The target is ferredoxin from Terriglobia.

Target sequence: MSAAASRARRPTAKTGASTIHKIELDTPDGRHTIECEDSEFVWNAAARAGLRLPSICHQGRCLTCAAKLLKGEVDQAAAVSYFEADRAAGFTLLCTARPRTDLVIETHQQDAMRKHRQAEGLPAPYA

Starting minibinder: GKEYEYYKNLIKKLYGDKIDIKKLEEDLKEAKKNGRKEKFYRKYYKIAKKKGIKDIDKFQEDLEFLYIFLNQ

In silico complex, binder last:
């Protein structure tokens, strides 16, 4: 595909435009693939696609939306209580996670994340 | 704001016999100013355990809210 044809067929996706990512969600009732814009929280995109993922606070605090990030990268700048130790251990909070890449996610990990937080001496709300 | 003062007074009431609340508030303000909340939480987890605070999870949750509400 030539550069000129690429520009004509791919309007402004690289200049200030949002990028749509493929999110694979491995849930207790099956595997689902959804689309999520890089400006959108993964939890919200899942809800729009009809999935009922756990959540309560939507502020990146309570751990109810906790998941394992198996592949890819997320931005968690919107979370009020997300720590480097969480990222290093492979946890994400779906309610404040914006995708930077396509993602592979194992959902329903609040108990595992709470145990991780306790082991690290970090806040571990009931989630 | 009102939420910050509420949690400050709550923490003083519940834990002030074991935790130096003045120092805690100084550490919290420094941590939030410098974006070092992880270090702050770990410091007070260790202090709380050493001082025999029984409900560590509750203490950390109250401390988390105090941190969140600073300057709001």
């Amino acid at each position: 595909m030539s550069a000129a044809a690429s520009r004509a067929r791919r309007p402004t996706a690289k200049t200030g435009a949002s990028t749509i990512h493929k999110i694979e969600l491995d849930t207790p009732d099956g595997r689902h693939t959804i689309e999520c814009e890089d400006s959108e929280f993964v939890w919200n995109a899942a809800a729009r696609a009809g999935l009922r993922l756990p959540s309560i606070c939507h502020q990146g605090r309570c751990l109810t939306c906790a998941a394992k990030l198996l592949k890819g990268e997320v931005d968690q700048a919107a979370a009020v209580s997300y720590f480097e130790a969480d990222r290093a251990a492979g946890f994400t909070l779906l309610c404040t996670a914006r995708p930077r890449t396509d993602l592979v996610i194992e959902t329903h990990q609040q108990d595992a994340m709470r145990k991780h937080r306790q082991a690290e001496g970090l806040p571990a709300p009931y989630a | 704001g009102k939420e910050y003062e509420y949690y400050k007074n709550l923490i003083k009431k519940l834990y002030g016999d074991k935790i130096d609340i003045k120092k805690l508030e100084e550490d919290l303000k420094e941590a939030k100013k410098n974006g070092r909340k992880e270090k702050f939480y770990r410091k007070y987890y260790k202090i709380a355990k050493k001082k025999g605070i029984k409900d560590i999870d509750k203490f950390q949750e109250d401390l988390e809210f105090l941190y969140i509400f600073l300057n709001q």

All structures and binding effects here come from computation rather than measurement.

Does the binder change I68->N undermine what the starting design, our baseline, does well?

Yes, it severely undermines predicted binding. I68, on helix 4, rests against the target's R61 and V80. With the polar asparagine, no reliable complex emerges, which suggests that this spot needs a nonpolar side chain. The baseline stays.

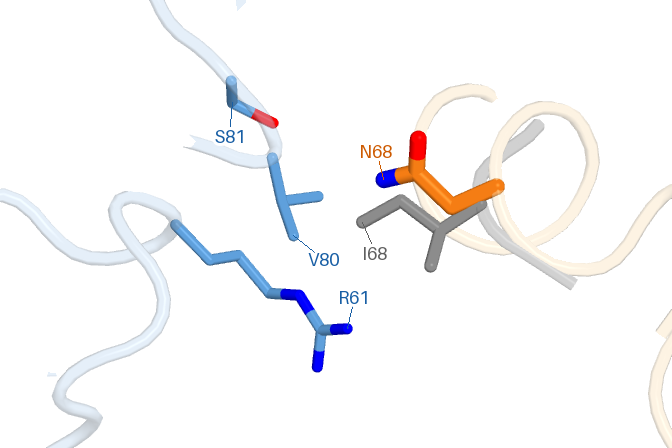
I68->N near target R61, V80 and S81, with the old side chain gray, the new one orange and target residues blue. The close-ups each come from a single predicted structure, whose polar contacts are dashed; only those that persist from model to model count as bonds in the text.

Can I order K12->E + Q60->M without worrying about losing binding?

Yes, binding is predicted to improve, and this variant becomes the baseline. On helix 4, M60 gives up glutamine's hydrogen bond to the target's G121 backbone but stays against its L122 and P123, while binder E61 gains contact with target P125. Methionine plausibly suits this hydrophobic loop. Position 12, on helix 1, makes no lasting contact, but its contribution cannot be separated.

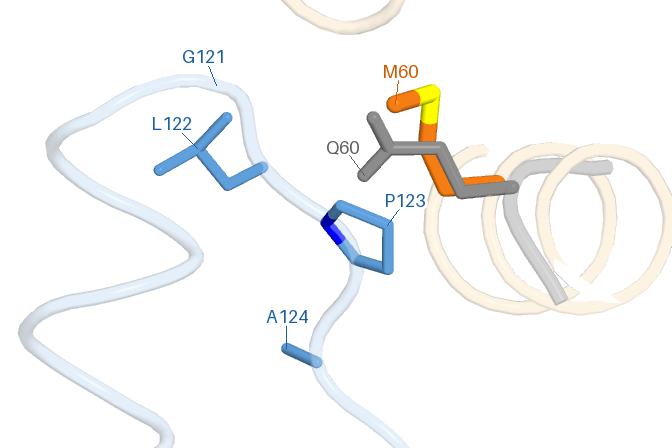
Q60->M beside target G121, L122, P123 and A124.

Would K23->A disrupt binding to the target?

No, modelled binding looks undisturbed. Neither lysine nor alanine at this helix 2 position steadily touches the target. The baseline keeps K23.

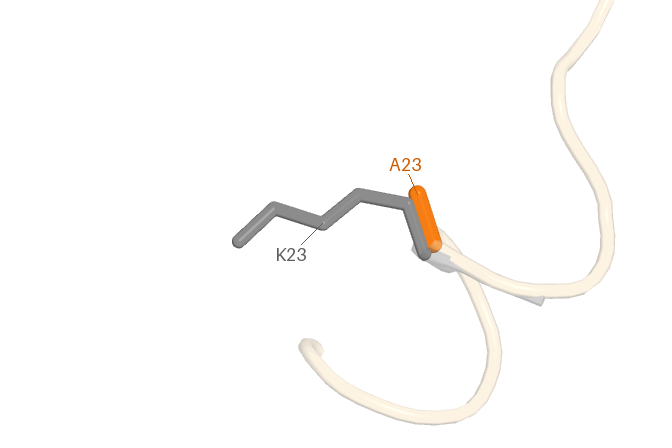
K23->A, with no target residue near enough to draw.

Does I68->N undermine the baseline now that it carries E12 and M60?

Yes, predicted binding again falls sharply. Isoleucine leans on the target's R61, whereas asparagine only grazes R61, V80 and S81. Binder E61 and E64 also lose their salt bridges to that arginine, so I68 may help seat this stretch of helix. It stays.

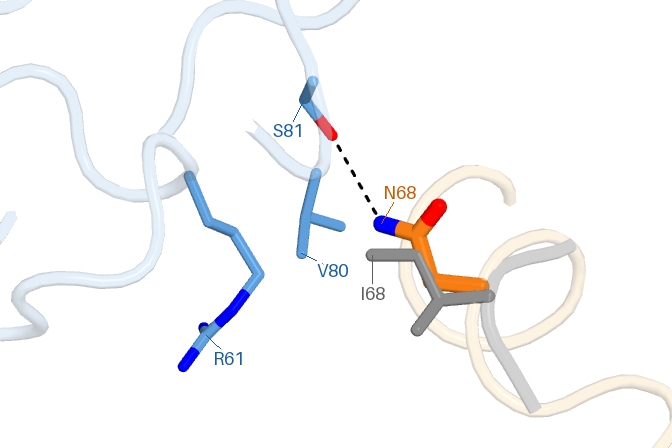
I68->N beside target R61, V80 and S81.

Can I order K2->P + K37->E without sacrificing binding?

Yes, binding is expected to improve, and both changes join the baseline. On helix 3, E37 keeps lysine's contact with target F83 but loses the hydrogen bond to the target's V80 backbone. Binder E38 and Y41 gain contacts with target E84 and L122, respectively, perhaps reflecting a snugger fit. Position 2, on helix 1, has no steady contact, and neither change can be credited alone.

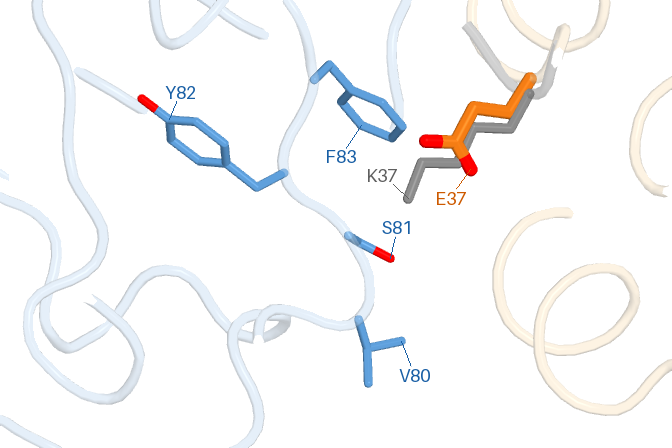
K37->E beside target V80, S81, Y82 and F83.

Would E64->Q + F65->Y disrupt binding?

Yes, predicted binding weakens, and the pair is dropped. On helix 4, Q64 still meets the target's S81 and P123, but the neutral amide loses glutamate's salt bridge and packing with R61. Y65 keeps phenylalanine's contact with that arginine and adds a hydrogen bond. Meanwhile, binder E61 loses its salt bridge and binder M60 leaves target L122. Either change could be responsible.

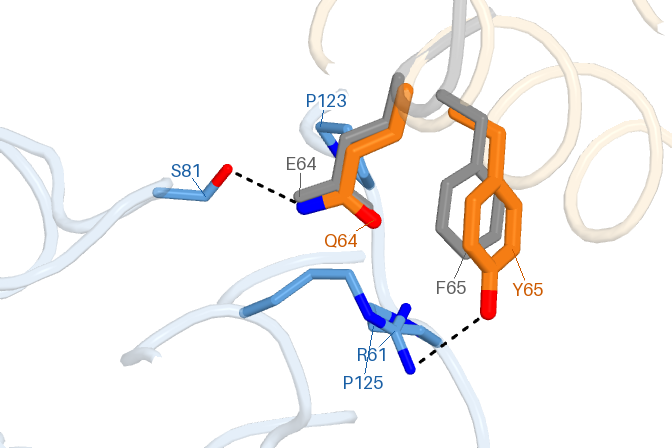
E64->Q + F65->Y near target R61, S81, P123 and P125.

Does E61->K + E64->I undermine what the baseline does well?

Yes, the predicted loss is large, so both glutamates stay. These helix 4 residues pair with the target's R61 and touch its P125 and P123, respectively. The variant cannot be placed with confidence. Removing both negative charges while putting lysine near an arginine probably turns attraction into repulsion.

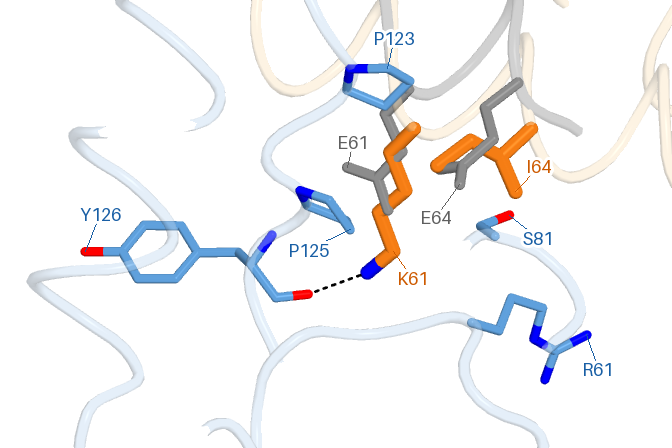
E61->K + E64->I near target R61, S81, P123 and P125.

Can I order E37->K + D57->Y and count on keeping binding?

No, computed binding drops steeply, and neither change is kept. K37 restores the hydrogen bond to the target's V80 backbone. On helix 4, Y57 lies against target Q118 and still hydrogen-bonds to it, but loses aspartate's salt bridge to target R114. That lost charge pair may matter, though the variant also reverses part of an earlier improvement.

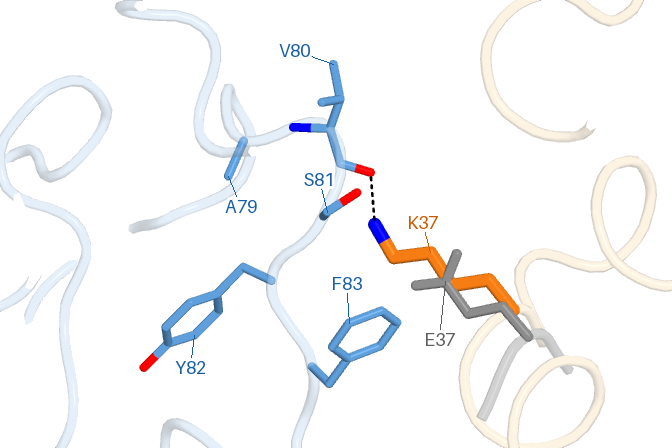
E37->K beside target V80, S81 and F83.

Would Y41->T disrupt binding to the target?

Yes, modelled binding is badly disrupted, so Y41 stays. From helix 3, both side chains touch the target's F83, L122 and P123, but with threonine the binder shifts. Its R42 and Y45 settle against target L122, while its D57 loses target R114 and Q118. The large ring seems to fill a space that threonine cannot.

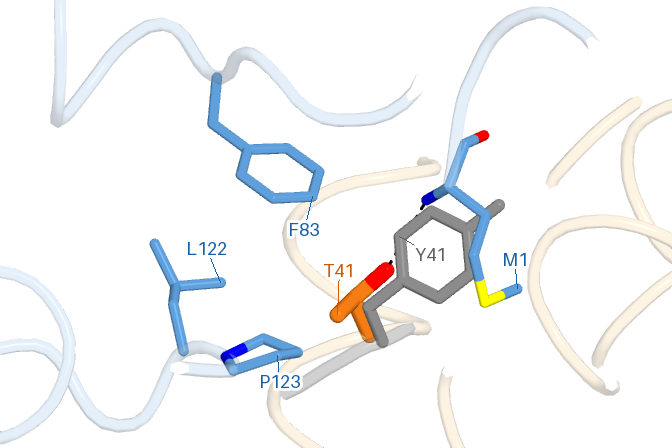
Y41->T near target F83, L122 and P123, with the old binder laid onto the new pose.

Does K13->E + I68->E undermine the baseline?

Yes, predicted binding is far weaker, and the pair is discarded. Position 13, on helix 1, has no steady contact either way. E68 trades isoleucine's packing against the target's R61 and V80 for a salt bridge to R61. The binder moves, its E61 loses that same arginine, and its M60 leaves target L122. An added charge pair apparently cannot replace the nonpolar contact.

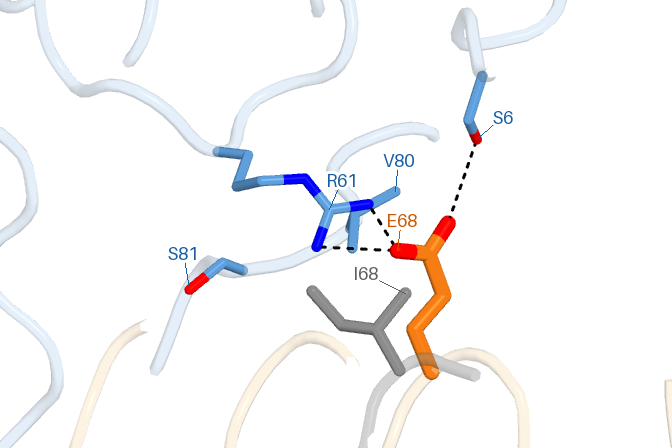
I68->E near target R61, V80 and S81.

Can I order F65->M without worrying about binding?

Yes, binding is expected to hold steady, though the baseline keeps F65. Phenylalanine lies against the target's R61, which methionine hardly reaches. Binder E61 and E64 also lose their salt bridges to it. The contacts do not explain the even result, which cautions against treating those bridges as essential.

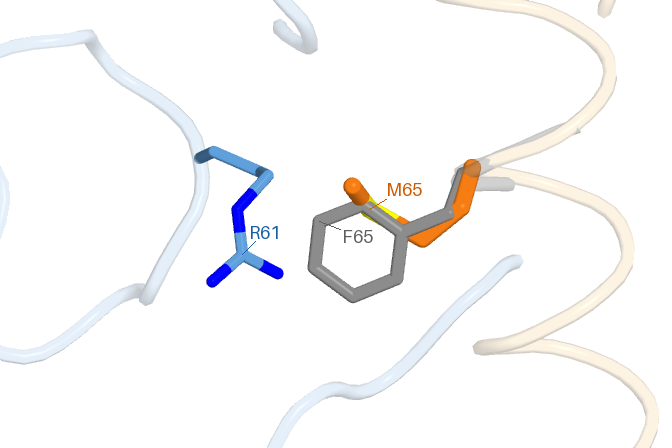
F65->M beside target R61.

Would Y45->V + E64->M disrupt binding?

No, predicted binding looks about the same, and the baseline stands. On helix 3, V45 touches target G121 as tyrosine does. M64 gives up the target's R61 and S81 but lies against its P123 and P125. Binder E61 loses its salt bridge, and binder E38 loses contacts with target E84 and A85. Hydrophobic packing against the prolines may offset these losses, as might the smaller residue at 45.

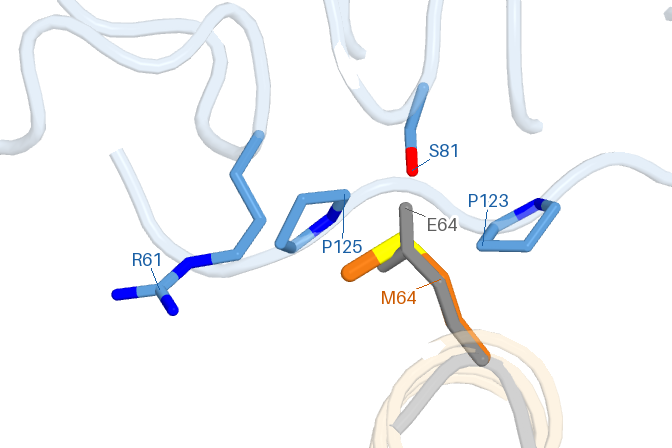
E64->M near target R61, S81, P123 and P125.

Does R42->E + Y45->F undermine what the baseline does well?

Yes, computed binding suffers greatly, and neither change is kept. R42, on helix 3, holds target E120 through a salt bridge and a backbone hydrogen bond, while binder Y45 touches target G121. The variant finds no dependable binding position. Glutamate facing glutamate is a likelier cause than the missing tyrosine hydroxyl, though the two are not separated.

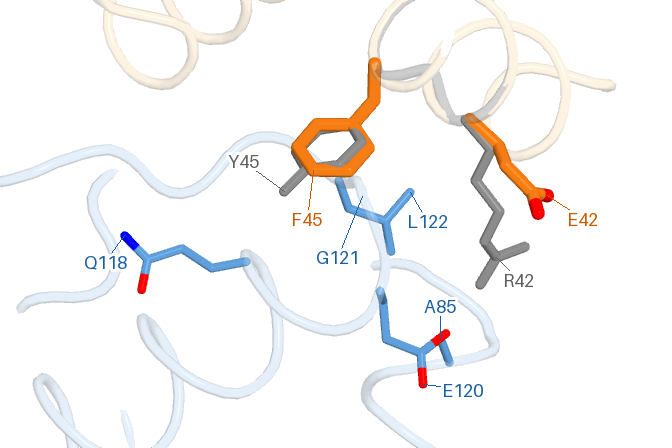
R42->E + Y45->F, laid onto the earlier pose, near target E120, G121 and L122.

Can I order R42->Y + E61->A without losing binding?

No, binding is predicted to drop heavily, so the baseline stays. Uncharged tyrosine and alanine cannot form the original salt bridges to target E120 and R61, and the variant's placement is uncertain. Since binder E61's bridge disappears harmlessly in some variants, suspicion falls more on the loss of R42.

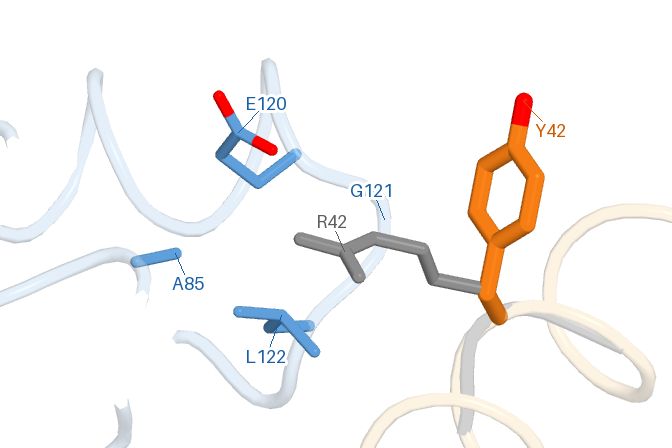
R42->Y, laid onto the earlier pose, near target A85, E120 and L122.

Would Y41->G disrupt binding to the target?

Yes, the predicted disruption is severe, and Y41 remains. Glycine removes the side chain that meets the target's F83, L122 and P123, and no credible complex results. It may also loosen helix 3, but together with threonine it points to a need for bulk here.

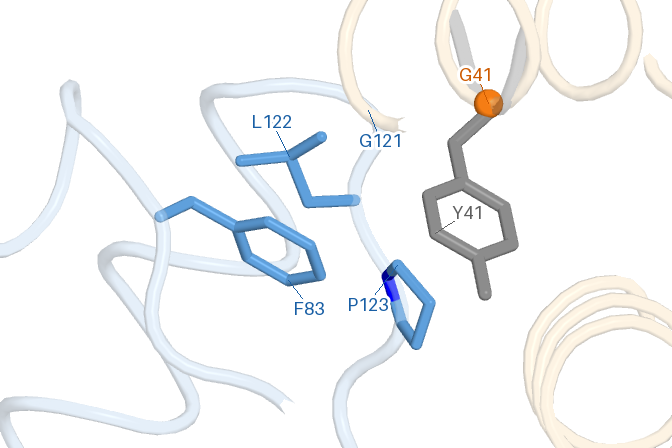
Y41->G, laid onto the earlier pose, near target F83, L122 and P123.

Does Y45->N undermine what the baseline does well?

No, it builds on it: predicted binding improves, and N45 enters the baseline. Both side chains touch target G121, so the contacts leave the gain unexplained. A compact polar residue may simply sit more comfortably beside glycine's exposed backbone.

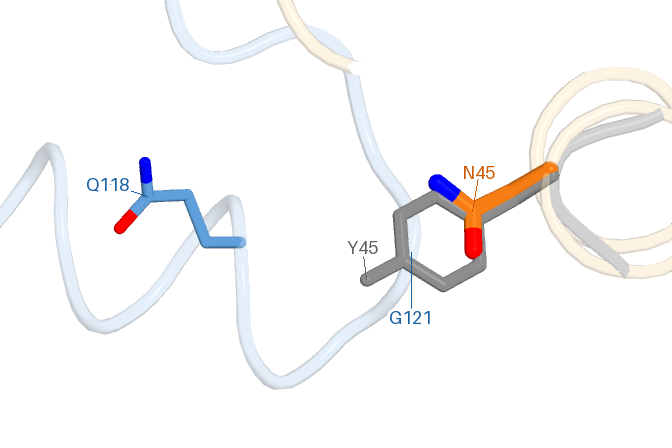
Y45->N beside target Q118 and G121.

Can I order E37->F + E38->F without worrying about losing binding?

No, a large drop in binding is predicted, so both glutamates stay. Both touch target F83 from helix 3, and binder E38 also contacts target L122 and E84, hydrogen-bonding to the latter's backbone. The variant has no trustworthy pose. Phenylalanine's side chain cannot make that bond, and two rings may crowd the site.

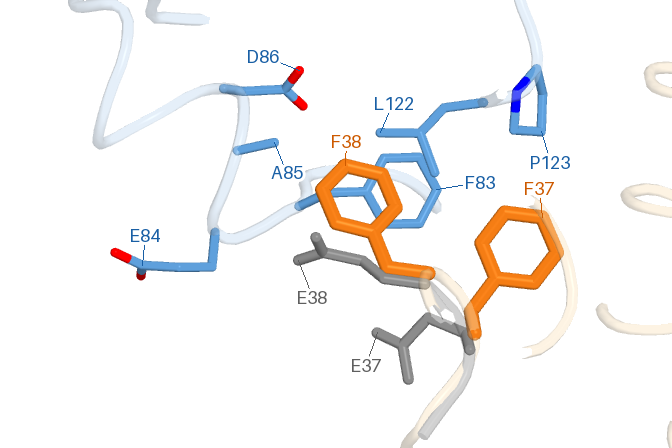
E37->F + E38->F, laid onto the earlier pose, near target F83, E84 and L122.

Which design comes out best overall?

It carries K2->P + K12->E + K37->E + Y45->N + Q60->M and is predicted to bind far better than the start, with a confidently modelled interface.

Its sequence: GPEYEYYKNLIEKLYGDKIDIKKLEEDLKEAKKNGREEKFYRKYNKIAKKKGIKDIDKFMEDLEFLYIFLNQ

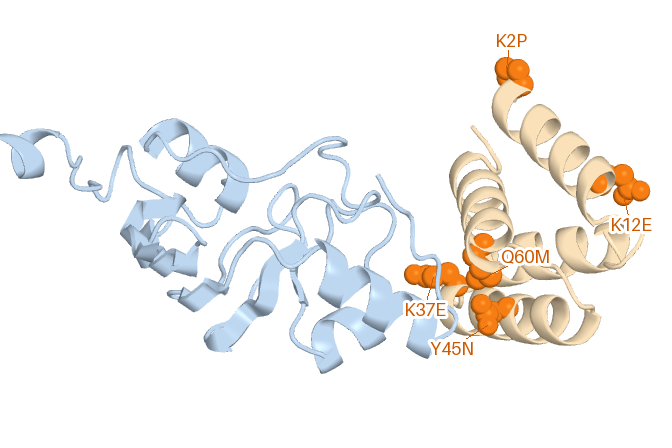
The final complex, with the target pale blue, the binder pale orange and side chains that differ from the start as orange spheres.

What does this target want from a binder?

The predictions favor a hydrophobic center on binder helices 3 and 4: a large ring at 41 against the target's F83, L122 and P123, methionine at 60 against its L122 and P123, and nonpolar isoleucine at 68 against its R61 and V80.

Around that center, they favor complementary polar partners: binder R42 for target E120, binder D57 for target R114 and Q118, and binder E38 for the target's E84 backbone, with binder E37 beside target F83. Support for these, as for M60, comes from paired changes. Binder position 45 does better with asparagine than tyrosine. Binder E61, E64 and F65 surround target R61, although some variants lose those contacts without a net cost.

The predictions argue against shrinking binder Y41, making 68 polar or charged, giving up the charge at 42 or 57, replacing both acids at 61 and 64, or putting bulky rings at both 37 and 38.